Designing a minibinder against Regulator of ribonuclease activity B

The target was Regulator of ribonuclease activity B from Thorsellia: MASTYPALTEEQIEYYEQIKIETRDIIKNLLDDGSLPDALYLIEHHFASDDFEQLENLAVEAFKLDFEVTDAEELEDENGEVFFACDVVCEMNLVAEKIDEQVELMIKLAGKFNCEYDGWGTYFEDGSDEDDGVIFDDE

The starting minibinder was: PPFPRFYGPFPFSFRRYRREDREELRELMRKYGPKELEEAERLLAEGRKREAEEAFRRLYYIYRRALRKAR

Every structure and every verdict on binding here came from prediction, not measurement.

Round 1 tried Pro1Arg in the binder, and predicted binding was about unchanged. The N-terminal proline had rested against target Ile135, whereas arginine formed a salt bridge with target Asp132. The charges matched, but an ion pair between a chain end and a loop was probably too exposed to add much. The starting design remained the running best.

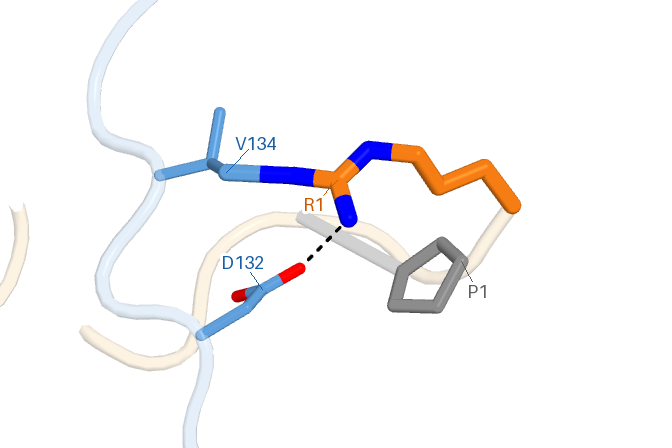
Pro1Arg near target Asp132 and Val134, with the old binder laid onto the new pose, the old side chain in gray, the new one in orange and target residues in blue. Only one of the repeated predictions is pictured each time, with dashes for its possible hydrogen bonds; the text counts only contacts that most of the models share.

Round 2 combined Glu53Trp, Arg58His, Arg65Ser and Arg71Pro, and the variant ranked lower and was dropped. In the binder's third helix, Arg58 had leaned on target Leu75, while Arg65 had paired with target Asp50 and Glu116 and lain against Phe83. The other two positions had only grazed the target. Removing arginines from an acidic surface was a plausible cost, but the variant could not be placed reliably, leaving the cause open.

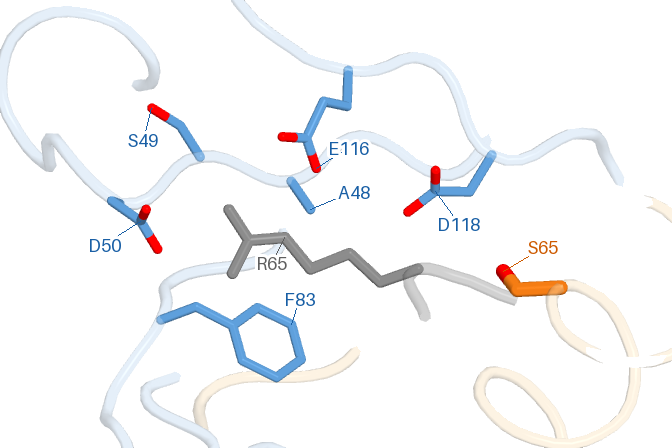
Arg65Ser near target Asp50, Phe83 and Glu116, with the variant laid onto the earlier design's pose.

Pro2Glu, in round 3, came out level and was not kept. The binder's loop proline had touched target Phe124, and glutamate found no lasting partner, so that contact appeared dispensable.

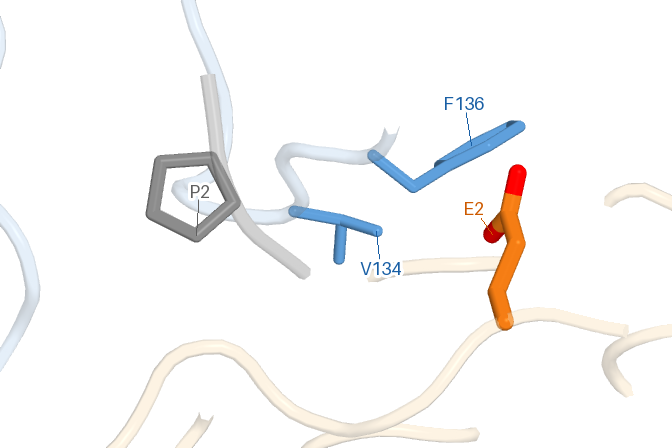
Pro2Glu near target Val134 and Phe136, with the old binder laid onto the new pose.

Round 4 put Glu53Phe, Arg64Ser and Arg65Tyr into the third helix, and the ranking hardly moved. Where glutamate had only brushed target Tyr123, Phe53 settled against Tyr123, Val134 and Phe136. Ser64 gave up the salt bridge to target Glu22, and Tyr65 traded its salt bridges for packing against target Ala48, Phe83 and Glu116. A hydrophobic gain may have offset electrostatic losses, though each change could also have mattered little. None was carried forward.

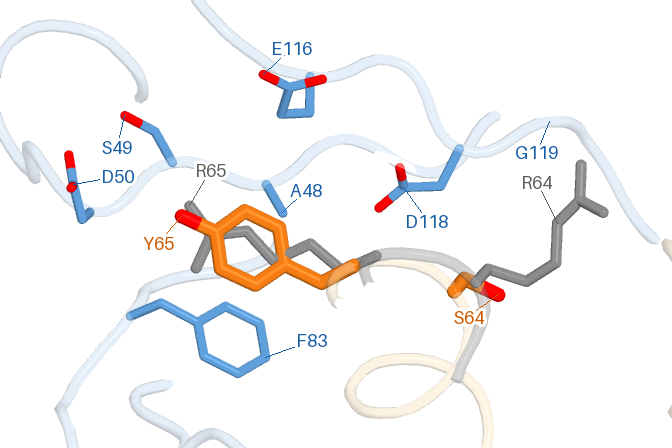
Arg65Tyr and Arg64Ser with target Ala48, Asp50, Phe83, Glu116 and Asp118.

With Lys35Ala, Gly47Ala, Lys49Arg and Ala66Met in round 5, predicted binding was weaker. Lys35, in the binder's second helix, had formed a salt bridge with target Glu76, while the others had made little or no contact. No dependable model of the complex emerged to show which substitution hurt, and the set was discarded.

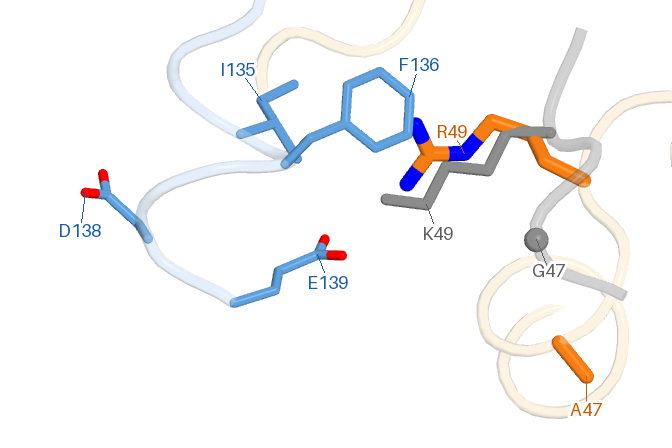
Lys49Arg and Gly47Ala with target Ile135, Phe136, Asp138 and Glu139.

Round 6 brought Arg15Leu, Arg50Gly, Glu53Asn and Tyr61Phe, which tied with the running best and left it in place. Phe61, in the third helix, still sat against target His46 and Leu75 but lacked the hydroxyl that had hydrogen-bonded to His46 and Asp87. Binder Leu15 lost the salt bridge to target Asp33, and positions 50 and 53 stayed marginal. This suggested that the ring at 61 mattered more than its hydroxyl, although the accompanying changes could have masked a cost.

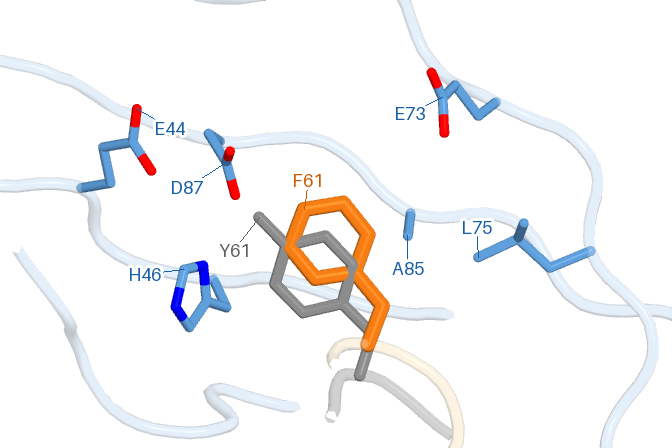
Tyr61Phe with target Glu44, His46, Leu75 and Asp87.

Phe3Tyr, Lys31Asn and Arg58Trp made up round 7, and the variant came out behind in the prediction. Of these binder positions, only Arg58 had made substantial contact, with target Leu75. A bulky indole may have fitted poorly where a flexible arginine had lain, but without a trustworthy bound structure that remained a guess. The starting design stayed.

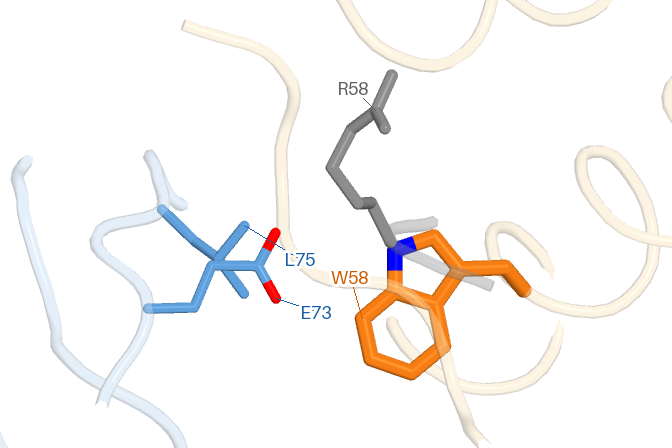
Arg58Trp near target Glu73 and Leu75, with the variant laid onto the earlier design's pose.

Round 8 changed the binder's N-terminal loop with Phe6Tyr, Gly8Thr, Ser13Asn and Arg16Ala, and predicted binding was stronger. Phe6 had lain against target Gly121 and Tyr123. Tyrosine kept those contacts, added Thr122 and hydrogen-bonded to Glu44 and His46 on a target strand. Binder Thr8 made only glancing contact, Asn13 lost the hydrogen bond to target Asn29, and Ala16 had no regular partner. The new hydroxyl, suited to polar groups beside a ring-binding site, was the likeliest contributor, though it was not tested alone. All four substitutions entered the running best.

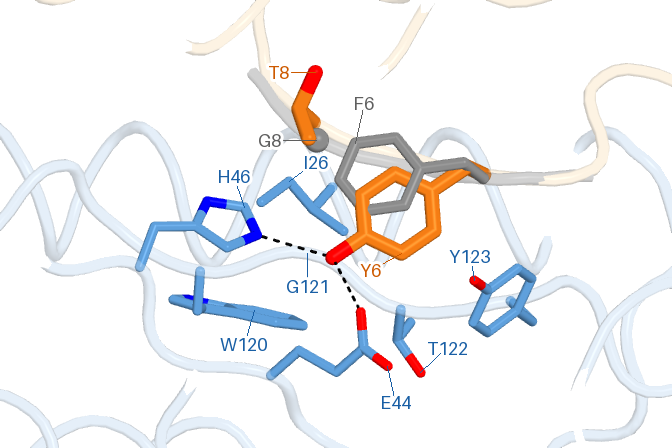
Phe6Tyr and Gly8Thr with target Ile26, Glu44, His46, Gly121 and Tyr123.

In round 9, a variant carrying Tyr6Gln, Ile62Val, Arg65Gln and Ala66Val ranked lower and was set aside. Gln6 touched only target Tyr123, losing the bonds to Glu44 and His46, which hinted that polarity could not replace the ring's shape and reach. In the third helix, Val62 kept target Phe83 but lost Asp77, and Val66 met target Glu78. Gln65 replaced salt bridges to target Asp50, Asp77 and Glu81 with a hydrogen bond to Asp50, so lost charge may have contributed too.

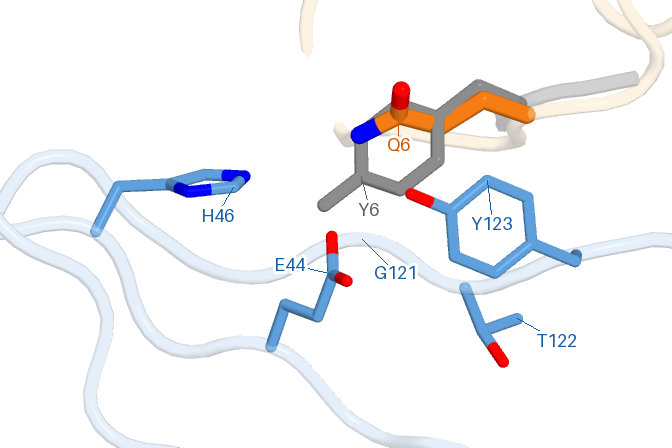
Tyr6Gln with target Glu44, His46, Gly121, Thr122 and Tyr123.

Round 10 tested Phe3Asn alone, with no real change in rank. The binder's loop phenylalanine had only skimmed target Asp137, and asparagine held no contact, so the ring seemed to contribute little in this design. Phe3 was retained.

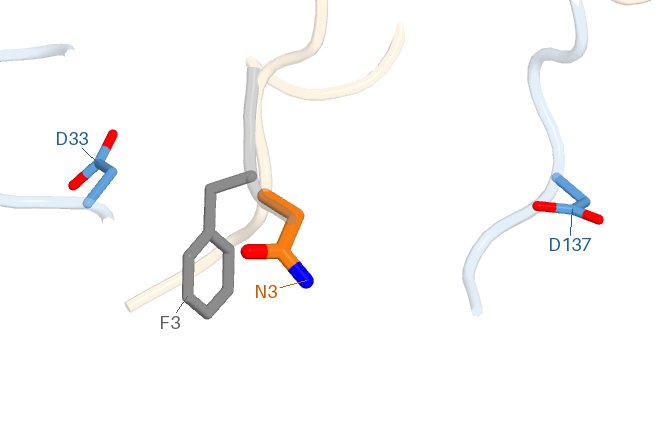
Phe3Asn with target Asp33 and Asp137.

Arg18Met, Lys31Arg and Arg71His followed in round 11 and finished about even with the running best. All lay at or beyond the edge of the interface, with Arg31 grazing target Glu78 as lysine had and His71 just reaching target Glu11. The binder shifted, gaining a backbone hydrogen bond from its Phe10 to target Asp25 while its Tyr6 and Tyr61 lost some packing. These changes may have cancelled out, and nothing was adopted.

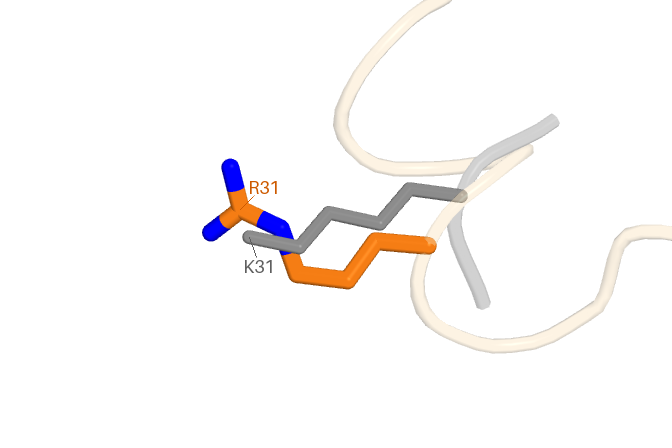
Lys31Arg, with no target residue close enough to be drawn.

Round 12 made the single loop substitution Arg5His, which came out ahead in the prediction. Both residues formed a backbone hydrogen bond with target Phe124, but histidine also rested against Tyr123. Its compact ring probably suited this aromatic neighbor better than a long, mobile arginine did. Elsewhere, binder Tyr61 gained a hydrogen bond to target His46, and binder Lys35 lost its salt bridge with target Glu76. His5 joined the running best.

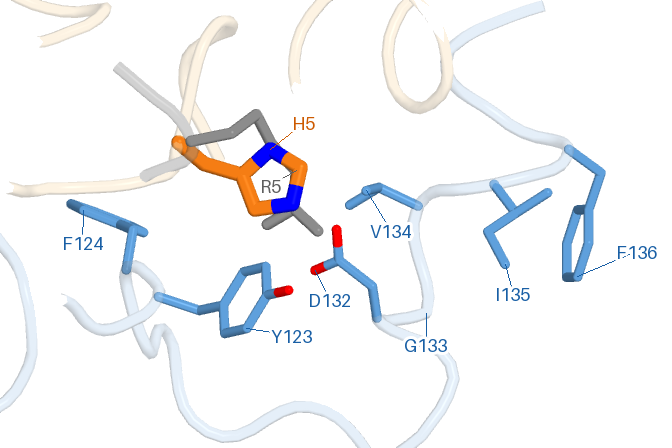
Arg5His with target Tyr123, Phe124, Val134, Ile135 and Phe136.

Round 13 combined Glu24Ile, Glu53Val and Arg57Lys, and predicted binding was far stronger. In the third helix, Glu53 had lacked a stable partner, whereas valine nestled against target Tyr123, Val134 and Phe136. Lys57 preserved the salt bridges to target Glu44 and Asp87 but dropped a hydrogen bond to Tyr123, and Ile24, in the first helix, stayed off the interface. The binder's N terminus also engaged the target's tail, with Pro2 against target Glu139, Pro4 against target Phe136 and Phe3 bonded backbone to backbone with target Asp137.

Replacing a carboxylate with a hydrophobic group beside a nonpolar patch was an attractive explanation. However, Phe53 had reached the same patch in round 4, among different substitutions, without a net gain, so position 53 could not take sole credit. All three were carried forward.

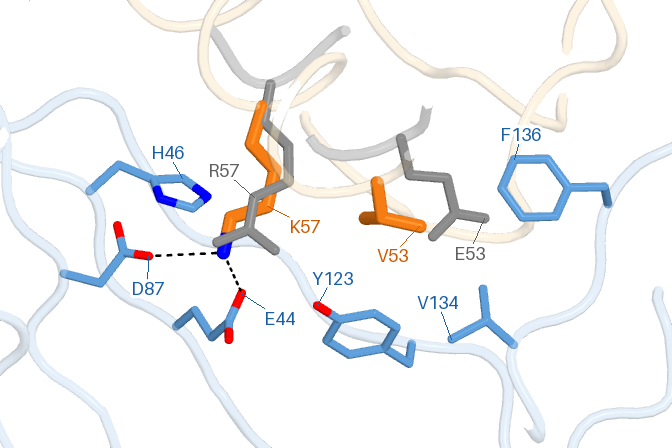
Arg57Lys and Glu53Val with target Glu44, Asp87, Tyr123, Val134 and Phe136.

Phe3Tyr returned on its own in round 14 and ranked lower. Tyr3 lost the backbone bond to target Asp137 and only brushed Phe136. Binder His5 and Arg15 also let go of target Asp137, and Pro2 left target Glu139. Position 3 had tolerated asparagine earlier, so it may have become sensitive once the target's tail lay alongside it, or it may simply have lacked room for a larger residue. Phe3 stayed.

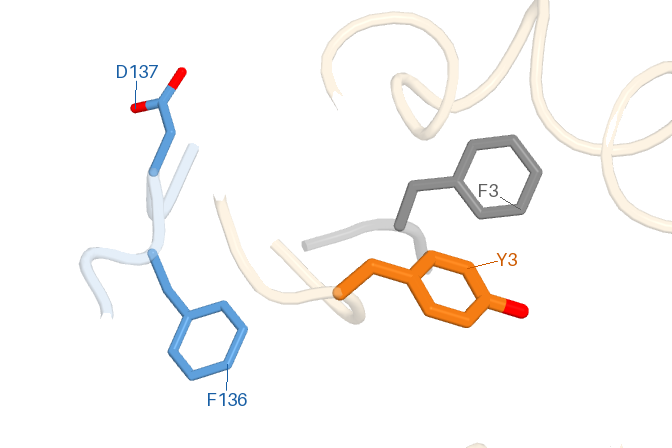
Phe3Tyr with target Phe136 and Asp137.

Round 15 introduced Tyr6Phe, Arg15Pro and Ala16Ser, and the variant came out far behind in the prediction. Phe6 kept the ring packing but could not hydrogen-bond to target Glu44 and His46. Further along the binder's loop, Pro15 lost salt bridges to target Asp33 and Asp137, and Ser16 lost contact with target Asn29. The N terminus also lost contacts with the target's tail, and new hydrogen bonds from binder Thr8 did not compensate. The result fitted a role for the Tyr6 hydroxyl, although proline could also have distorted the loop. The set was dropped.

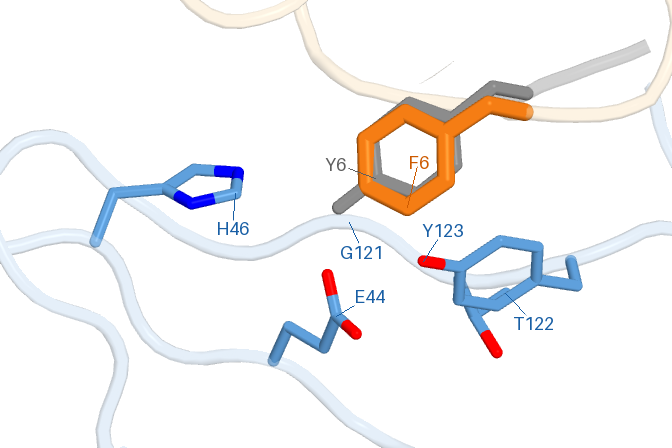
Tyr6Phe with target Glu44, His46, Gly121, Thr122 and Tyr123.

With Arg68Ala alone in round 16, predicted binding was far weaker. Near the end of the third helix, arginine had lain along target Glu116 and formed a salt bridge with Asp118, while alanine scarcely reached Glu116. Binder Arg64 lost its own salt bridge to target Asp118, and Tyr61 lost contacts with target Phe47 and Ala48. The long cationic side chain seemed to hold this end of the helix against the acidic strand, and it was retained.

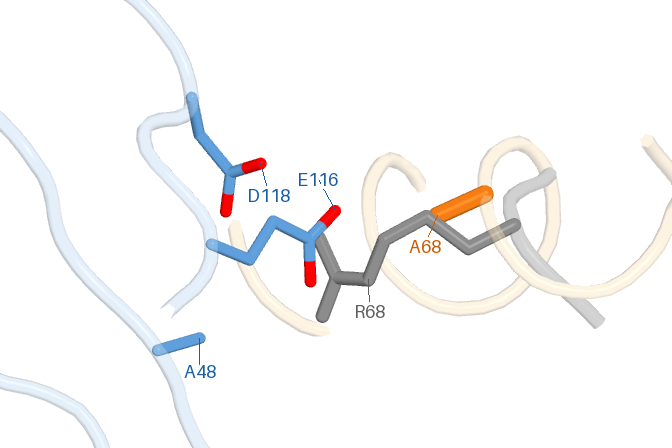
Arg68Ala with target Ala48, Glu116 and Asp118.

Round 17 tried Arg64Leu, one helical turn away, and the rank was essentially unchanged. Leucine still touched target Asp118 but gave up the salt bridge and the hydrogen bonds to that residue's backbone and to target Tyr15. Those polar contacts apparently added little, perhaps because binder Arg68 was still there to balance the charge. The substitution was not kept.

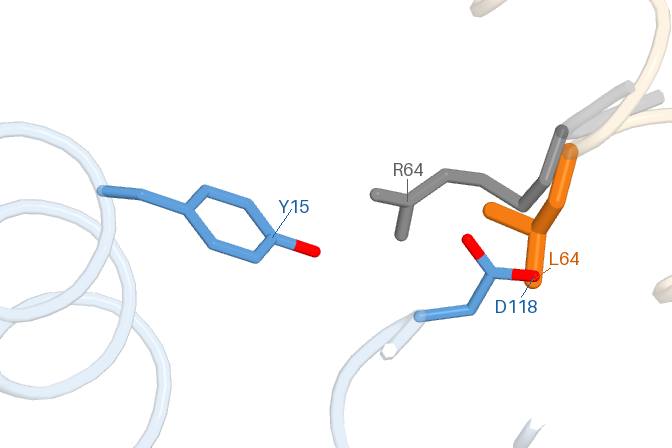
Arg64Leu with target Tyr15 and Asp118.

The overall best was the round 13 design, which ranked far higher than the start and had a confidently predicted interface. It carried Arg5His, Phe6Tyr, Gly8Thr, Ser13Asn, Arg16Ala, Glu24Ile, Glu53Val and Arg57Lys.

Its sequence was: PPFPHYYTPFPFNFRAYRREDREILRELMRKYGPKELEEAERLLAEGRKREAVEAFKRLYYIYRRALRKAR

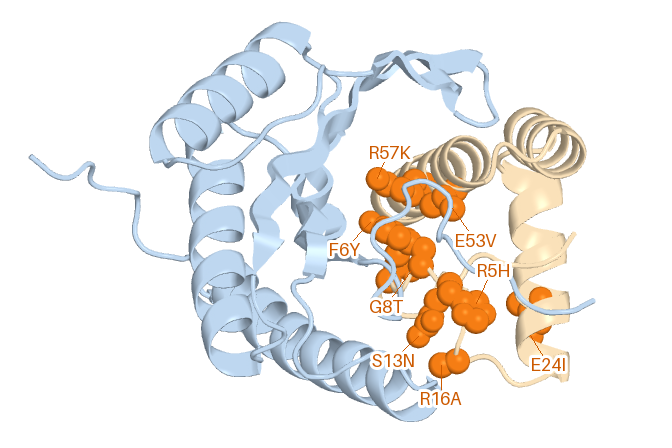
The whole final complex, with the target in pale blue, the binder in pale orange and side chains that differ from the start as orange spheres.

Taken together, the predictions favored a binder that gripped this target with its N-terminal loop and third helix. In the loop, they favored histidine at 5 beside target Tyr123 and Phe124, and apparently tyrosine at 6, with its hydroxyl reaching target Glu44 and His46. Binder Tyr7 lay against target Asn29, Leu30 and Asp33, though it was never varied. In the helix, the favored pattern was valine at 53 against the nonpolar patch, a positive charge at 57 for target Glu44 and Asp87, an aromatic ring at 61, isoleucine at 62 against target Phe83, and arginines at 58, 65 and 68 facing acidic residues. The evidence was most direct for His5 and Arg68, since the other preferences came from grouped substitutions.

The predictions argued against cutting Arg68 back to alanine, placing tyrosine at 3 and, less cleanly, replacing Tyr6 or Arg58 or putting proline at 15. They tolerated changes at 1, 2 and 64, so even on this acidic target, positive charge was favored at particular sites, and a modelled salt bridge alone did not show that a residue was needed.